# A minibinder against a streptococcal ABC transporter

An arginine at the very end of the target chain marks this site on an ABC transporter from Streptococcus. Nearby, helices and loops present leucines, aromatic rings and another arginine. The binder, an 85-residue miniprotein, meets them with its β-strands and a loop.

Target sequence, possibly a single domain of the transporter: MMNSSMKEIFLEEIDHLLSIIDKYNIKNIGPQVDELHILKEYVNTNKEMSLRDKLTIYQALFPPHGGLSDIYYWNNDIEIRKQTNETIAELTMIIANYLLER

Starting binder: NVNLEIEIGTEIPGLAYAFAENGIVAYYRRGVFSLFDEDDNEYEVDLSDLDDDEVREALEEFLEEYAPDIDADRLADAIIRVRRQ

The predicted pose of the binder on its target:
């Protein structure tokens, strides 16, 4: 269960990932973008989610092939490339841990 | 007896979970196996310090008590596989 402060931080983390996806026009993850918006709504409205609900969302975001795990940003500047991909990995891990924690 | 959809998580190493058609959810992470019934009541067993044979035995005993229709061998196989990662 999240308090109001933790909830706002988590929503900002989802928004950060969505902003990166939009800013860099990351393709082939439309269903995952849709699922992220659904997750935001559930968190924002304090929807009680069972482990089943969370695992269903996890599977949609992180399928065996594709999904958020496959995001890779290319930039000729190696430092920008490394930093951006590290940020993406951090945000996806935060979301994954939320869904897999009880 | 009951269909299981067993998944091994790609983003989180060491994760296994399954949805059963009778509404039970099985979940393994960080050495702990959890079972959630249709009302989301949780039952769990710590498998952290068990070898593979002990895991299978503990899981069989656990499921016989809380969910006897669940195929313990399939879950044990998945758990043994993911904890080696």

All structures and binding effects described here come from computation, not experiment. Each round edits the current lead, initially the starting binder. The binder residues discussed are all numbered below 50, and the target residues 50 or above.

## The leucine patch and its borders

Round 1 makes Y27R. The binder's Y27 lies against target L51, L55 and R102 and hydrogen-bonds to the backbone of L100. In predicted binding, the advantage goes to the current lead. The variant cannot be placed reliably, plausibly because a positive charge suits neither the leucines nor R102.

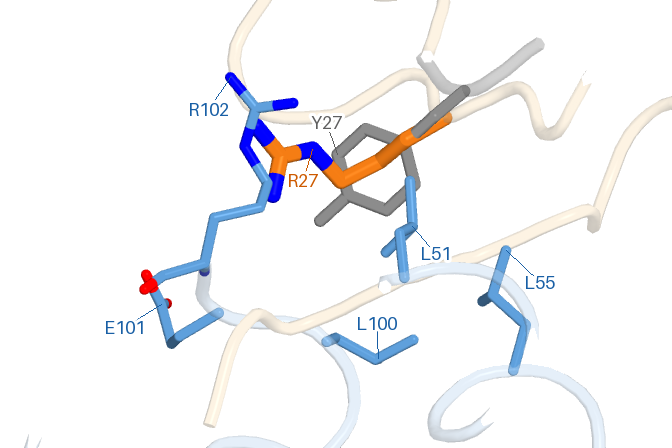
Y27R overlaid on the earlier pose, with the old side chain gray, the new one orange, and target L51, L55, L100 and R102 blue. Here and below, any dashes link polar atoms that lie close in one sampled model; only those that persist from model to model count as bonds in the text.

Round 2 makes E42R, replacing a glutamate that forms a salt bridge with target R102. Introduced into the binder, the edit compromises predicted affinity. No dependable pose emerges, and the likely cause is an attraction turned into repulsion.

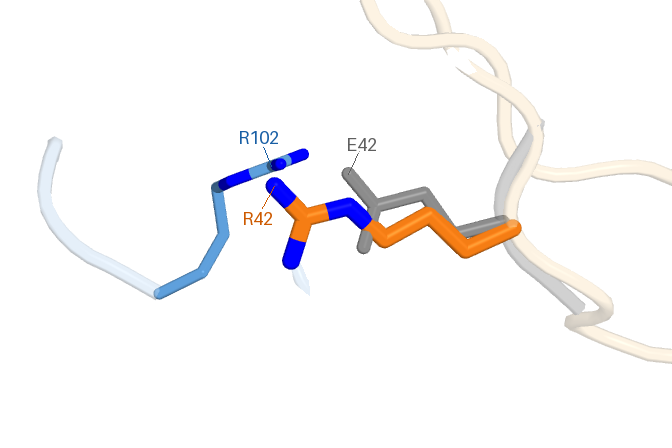
E42R overlaid on the earlier pose, beside target R102.

Round 3 makes Y17N, where the tyrosine rests on target L55 and Y58. What the edit does is reduce computed binding. The binder's placement becomes uncertain; asparagine is probably too short and polar to cover these side chains.

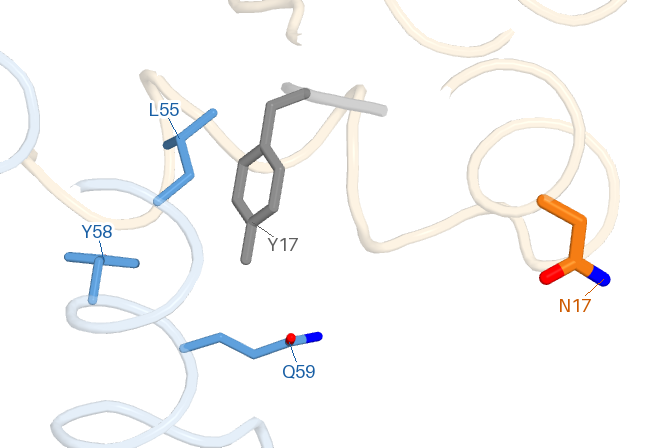
Y17N overlaid on the earlier pose, with target L55, Y58 and Q59.

Round 4 combines F19K and Y27L, replacing two rings that both touch target L55. The pair is predicted to make a looser binder, with no trustworthy pose. Lysine beside a leucine may be costly, but the edits cannot be judged separately.

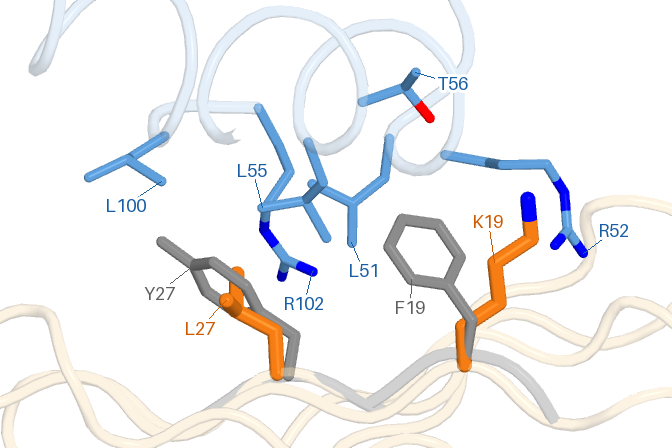
F19K and Y27L overlaid on the earlier pose, with target L51, L55, L100 and R102.

## The F62 pocket and the L51 flank

Round 5 combines E11F and F36A. The binder's loop residue E11 meets target Y58, F62 and A96 and hydrogen-bonds to S69, while F36, on strand 4, touches L51. The computed verdict is greatly improved binding, and the variant becomes the current lead.

F11 settles among target F62, S69, T92, M93 and A96, and A36 still reaches L51. The binder also gains contacts from I12 to Y58, R29 to L100, and E42 to the L51 backbone. A largely nonpolar pocket should prefer a ring to a carboxylate, which is costly to strip of water, although either edit may contribute.

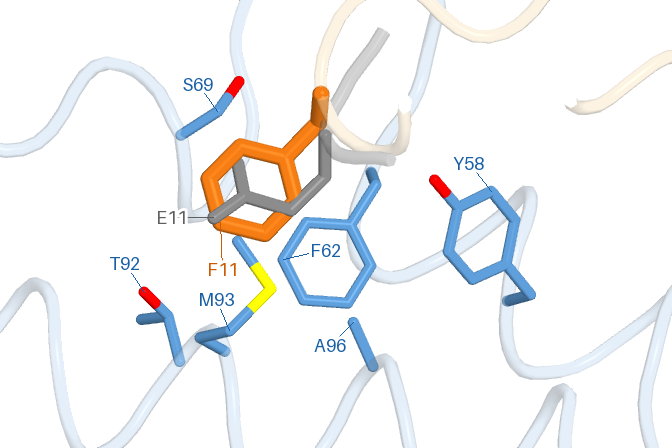
E11F among target Y58, F62, S69, T92, M93 and A96.

Round 6 makes S34V on strand 4, where serine hydrogen-bonds to target R102. Against the current lead, the predicted advantage goes to the variant, which is carried forward. V34 nestles against L51 and R102, while the binder's Y27 loses some contact with L100. Added nonpolar contact may outweigh the hydrogen bond in this setting.

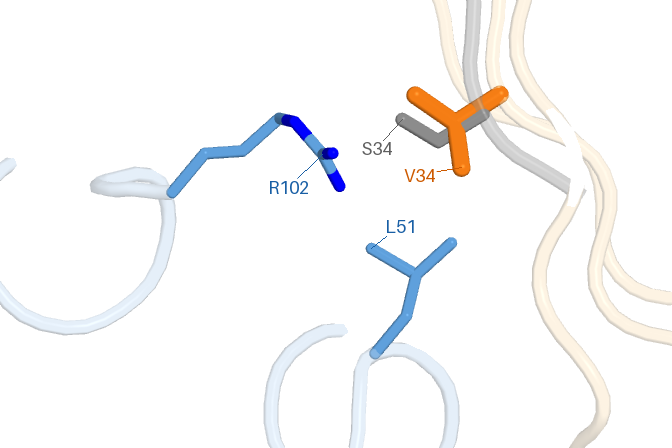
S34V beside target L51 and R102.

## The P64 loop, the pocket and the R52 edge

Round 7 makes E7Y on strand 1, where glutamate only grazes target Q59 and P64. With this edit, modelled affinity is severely compromised. Y7 engages both residues and hydrogen-bonds to the F62 backbone, but the binder shifts, and its F11 loses F62, S69 and T92. Here the new contacts seem to come at the pocket's expense.

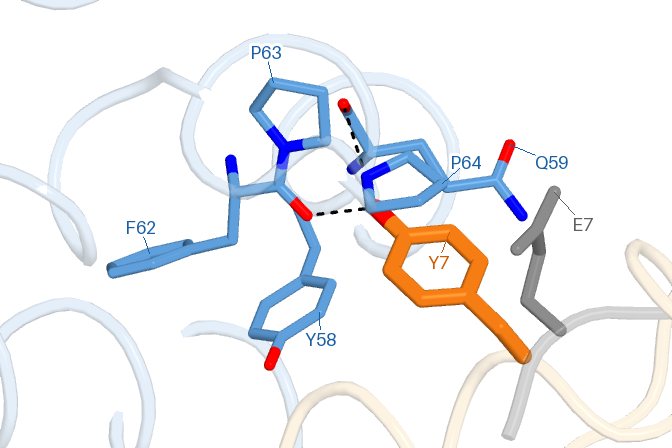
E7Y with target Q59, F62 and P64.

Round 8 combines F11P and E42R. F11 fills the pocket, and E42 bonds to target R102 and the L51 backbone. What the pair does is sharply reduce predicted binding, leaving no reliable pose. Removing the ring and reversing the charge could both contribute.

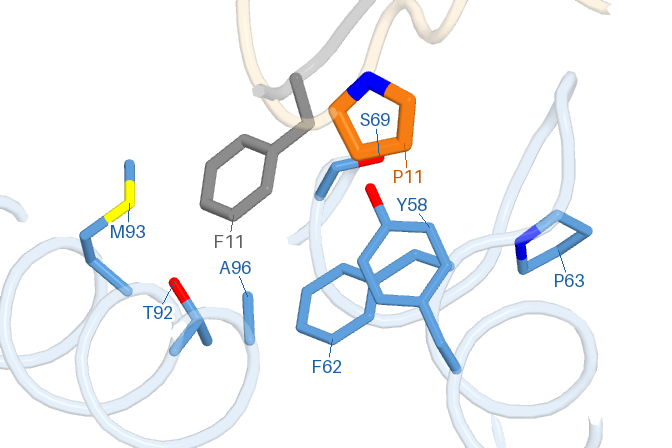
F11P with target F62, S69, T92, M93 and A96.

Round 9 makes E38A, at a loop residue that just brushes target R52. The binder is expected to be neither tighter nor looser, and the current lead stays. Alanine is equally peripheral, suggesting that this charge contributes little.

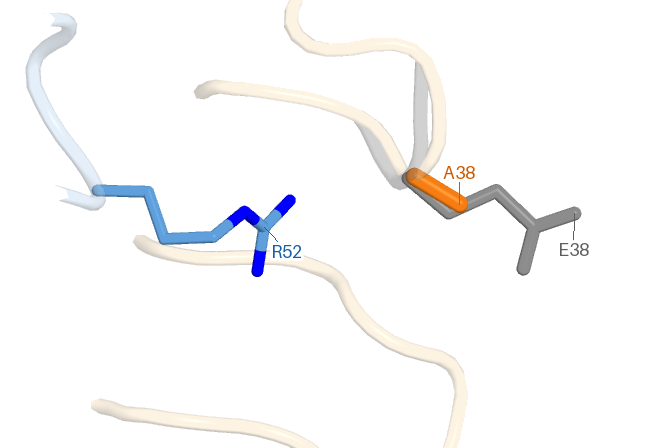
E38A near target R52.

Round 10 pairs F11K, in the pocket, with G23E, where the binder's backbone hydrogen-bonds to target R52. The predicted verdict is greatly reduced binding. E23 keeps that bond, while K11 turns to P64, S69, the G66 backbone and a salt bridge with D70. These contacts apparently cannot replace a filled pocket, though G23E may share the blame.

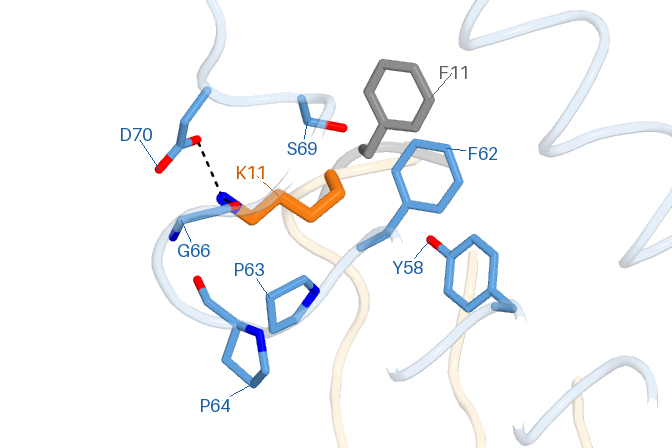
F11K with target F62, P64, G66, S69 and D70.

## The sheet across L55 and Y58

Round 11 combines E7D and F19W. E7 skims target Q59 and P64, and F19 leans on L55 and Q59. Compared in computed binding, the current lead has a large advantage. D7 remains marginal, W19 keeps Q59 but loses L55, and the binder's Y27 loses R102. The larger ring may fit poorly, but its effect is not isolated.

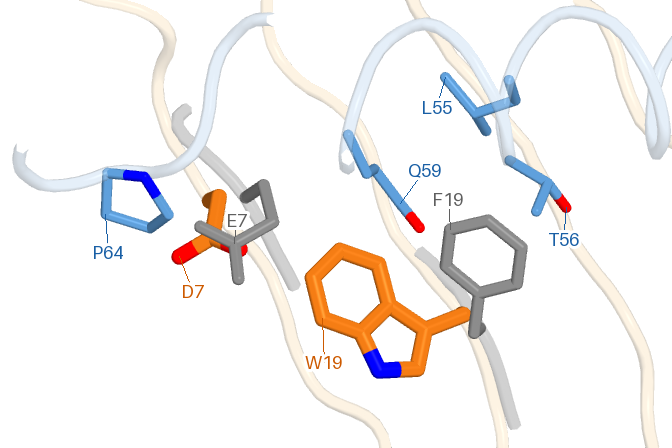
F19W and E7D with target L55, T56, Q59 and P64.

Round 12 makes Y27K, replacing the ring that covers target L51, L55 and R102. Introduced into the binder, it leaves predicted affinity badly compromised and the pose unresolved. As with arginine, a positive charge seems unwelcome here.

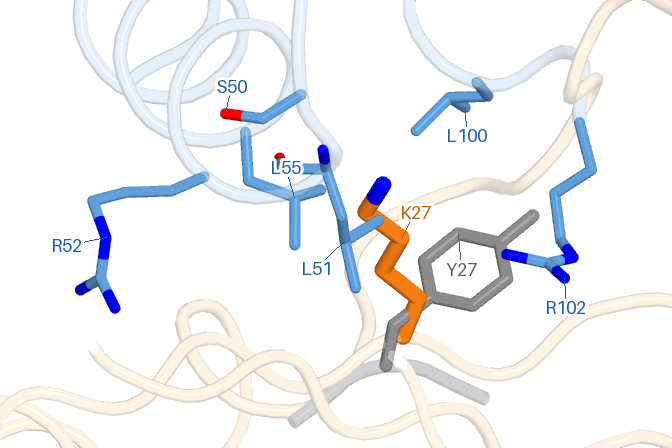
Y27K overlaid on the earlier pose, with target L51, L55, L100 and R102.

Round 13 pairs Y27R, over the same leucines, with R29H. The binder's R29 hydrogen-bonds to target N97 and lies along L100. What these edits do is cut modelled binding steeply. No credible pose results; Y27R is already unfavorable alone in round 1, so histidine's share is unknown.

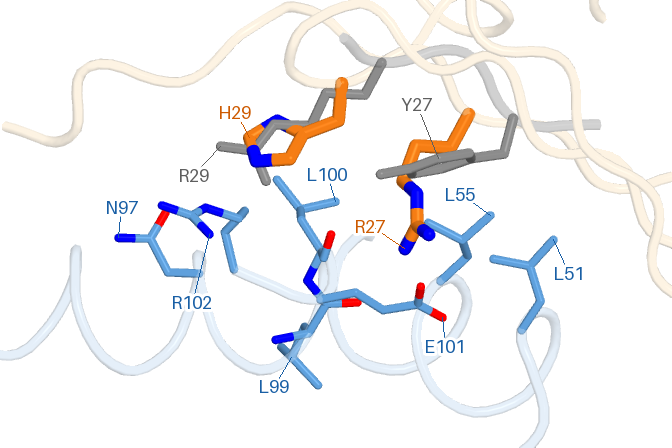
Y27R and R29H with target L51, L55, N97, L100 and R102.

Round 14 combines F11L, in the pocket, with F19Y, over target L55 and Q59. The pair is expected to make a much looser binder. L11 holds F62, T92 and M93 but not S69 or A96, and Y19 keeps only Q59. The binder's I12 also loses Y58 and M93, and its Y17 loses L55. Even conservative edits, taken together, appear to disturb a close fit.

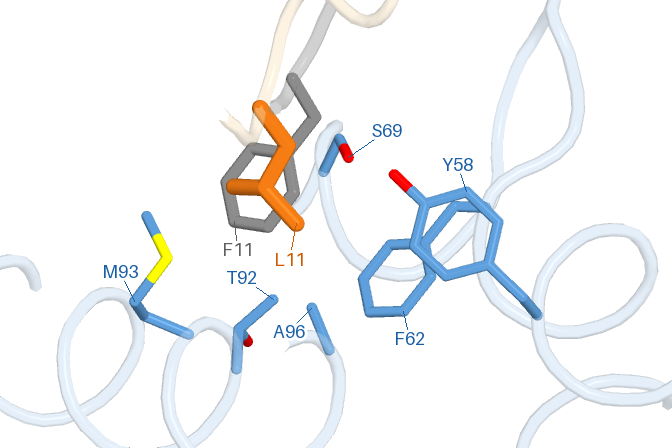
F11L with target F62, S69, T92, M93 and A96.

Round 15 combines L15I and Y17T. L15 touches target Y58 and L100, and Y17 spans L55, Y58 and Q59. The computed verdict is much weaker binding. I15 retains its partners, whereas T17 scarcely reaches L55 and Y58. Together with round 3, this points to the missing ring, without clearing L15I.

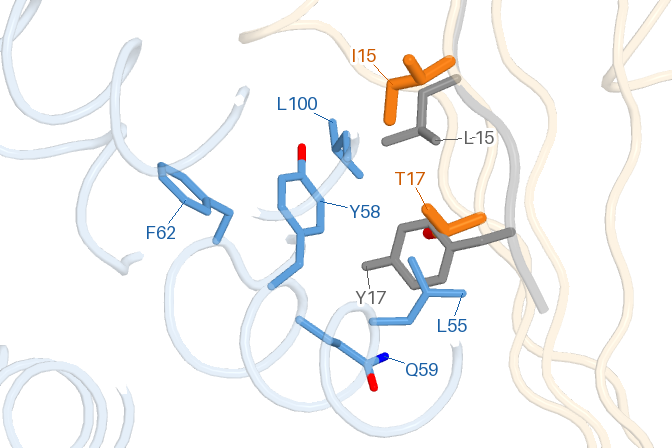
Y17T and L15I with target L55, Y58, Q59 and L100.

## Around R52, Q59 and L51

Round 16 makes D37M on strand 4, where the binder's backbone hydrogen-bonds to target R52. The predicted advantage lies heavily with the current lead, and the variant finds no convincing placement. A backbone bond alone does not explain this; aspartate's charge may help near the arginine.

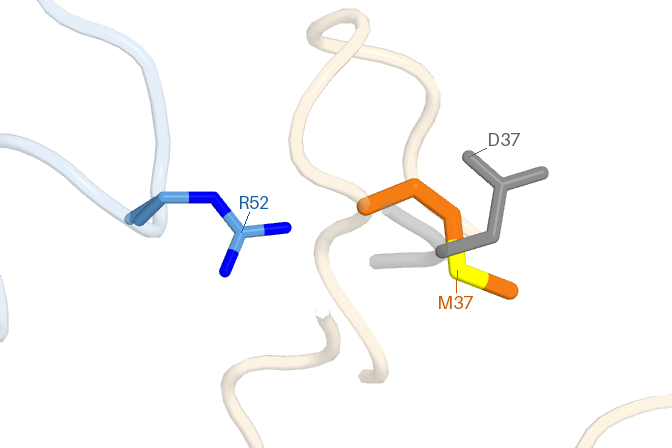
D37M overlaid on the earlier pose, beside target R52.

Round 17 combines E7Y and Y27L. E7 sits at the fringe of target Q59 and P64, while Y27 touches L51, L55 and R102 and bonds to the L100 backbone. Introduced together, the edits improve predicted affinity, and the variant becomes the current lead.

Y7 lies against target Q59 and P64, and L27 keeps L51 and L55. The binder's Y17 gains a hydrogen bond to Q59, F19 reaches T56 and V25 reaches L51, although I12 loses Y58. Only Y27L separates this variant from that of round 7, so the smaller residue may let the binder seat Y7 while F11 stays in its pocket. Y27L alone is untested.

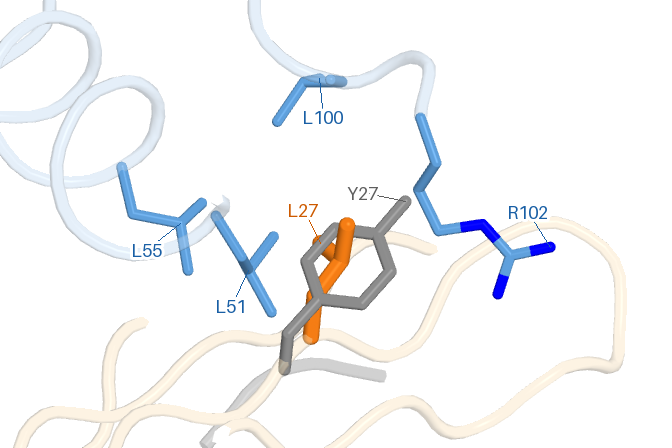
Y27L with target L51, L55, L100 and R102.

Round 18 combines V25E and E38H. V25 sits against target L51, R52 and L55, while E38 hardly meets R52. What the pair does is greatly reduce computed binding, with no settled pose. Since position 38 tolerates alanine, a carboxylate among the leucines is the likelier, though unproven, cause.

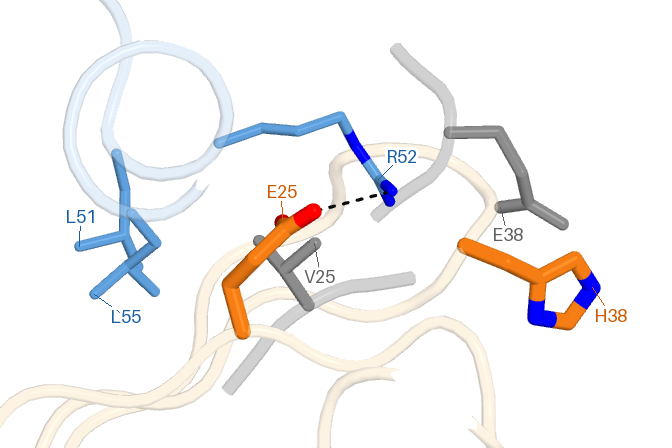
V25E and E38H with target L51, R52 and L55.

Round 19 makes V34S, restoring serine where valine touches target L51 and R102. The binder is predicted to be neither tighter nor looser, so the current lead keeps valine. S34 makes only glancing contact, but the binder's E42 gains contact with L51 and a hydrogen bond to its backbone, perhaps compensating.

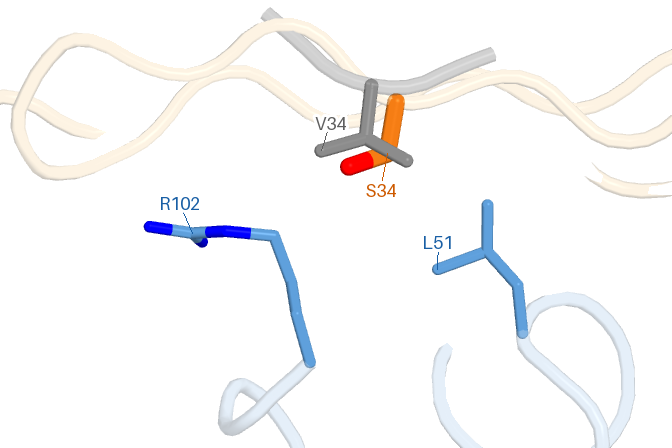
V34S beside target L51 and R102.

## The whole interface

The best design is that of round 17, carrying E7Y, E11F, Y27L, S34V and F36A. It is predicted to bind far better than the start, and its interface is modelled with confidence.

Final binder: NVNLEIYIGTFIPGLAYAFAENGIVALYRRGVFVLADEDDNEYEVDLSDLDDDEVREALEEFLEEYAPDIDADRLADAIIRVRRQ

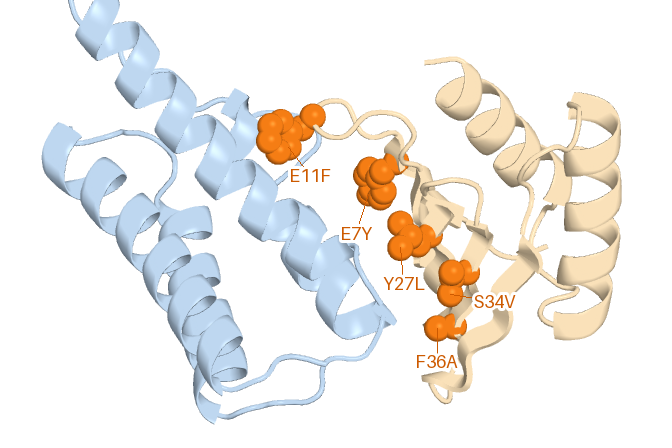
The final complex, with the target pale blue, the binder pale orange and side chains that differ from the start as orange spheres.

The predictions favor a closely fitted nonpolar center. On the binder, that means phenylalanine at 11 for the target's F62 pocket, tyrosine at 17 and phenylalanine at 19 over L55 and Q59, and uncharged, hydrophobic residues at 25 and 27 against L51 and L55. Binder I12 and L15 cover target L100. Tyrosine at 7 is favored only alongside leucine at 27, valine's benefit at 34 depends on its surroundings, and alanine is accommodated at 36 and 38.

Around this center, the favored design offers acidic partners to the target's arginines: D40 pairs with R52, and E44 with R102, the partner of E42 in earlier leads. The binder's backbone at 23 and 37 also holds R52, and its R29 bonds to N97. The predictions disfavor charges on the leucine patch or in the pocket, a positive residue facing R102, short side chains at 17, methionine at 37, and new edge contacts that pull F11 from its seat.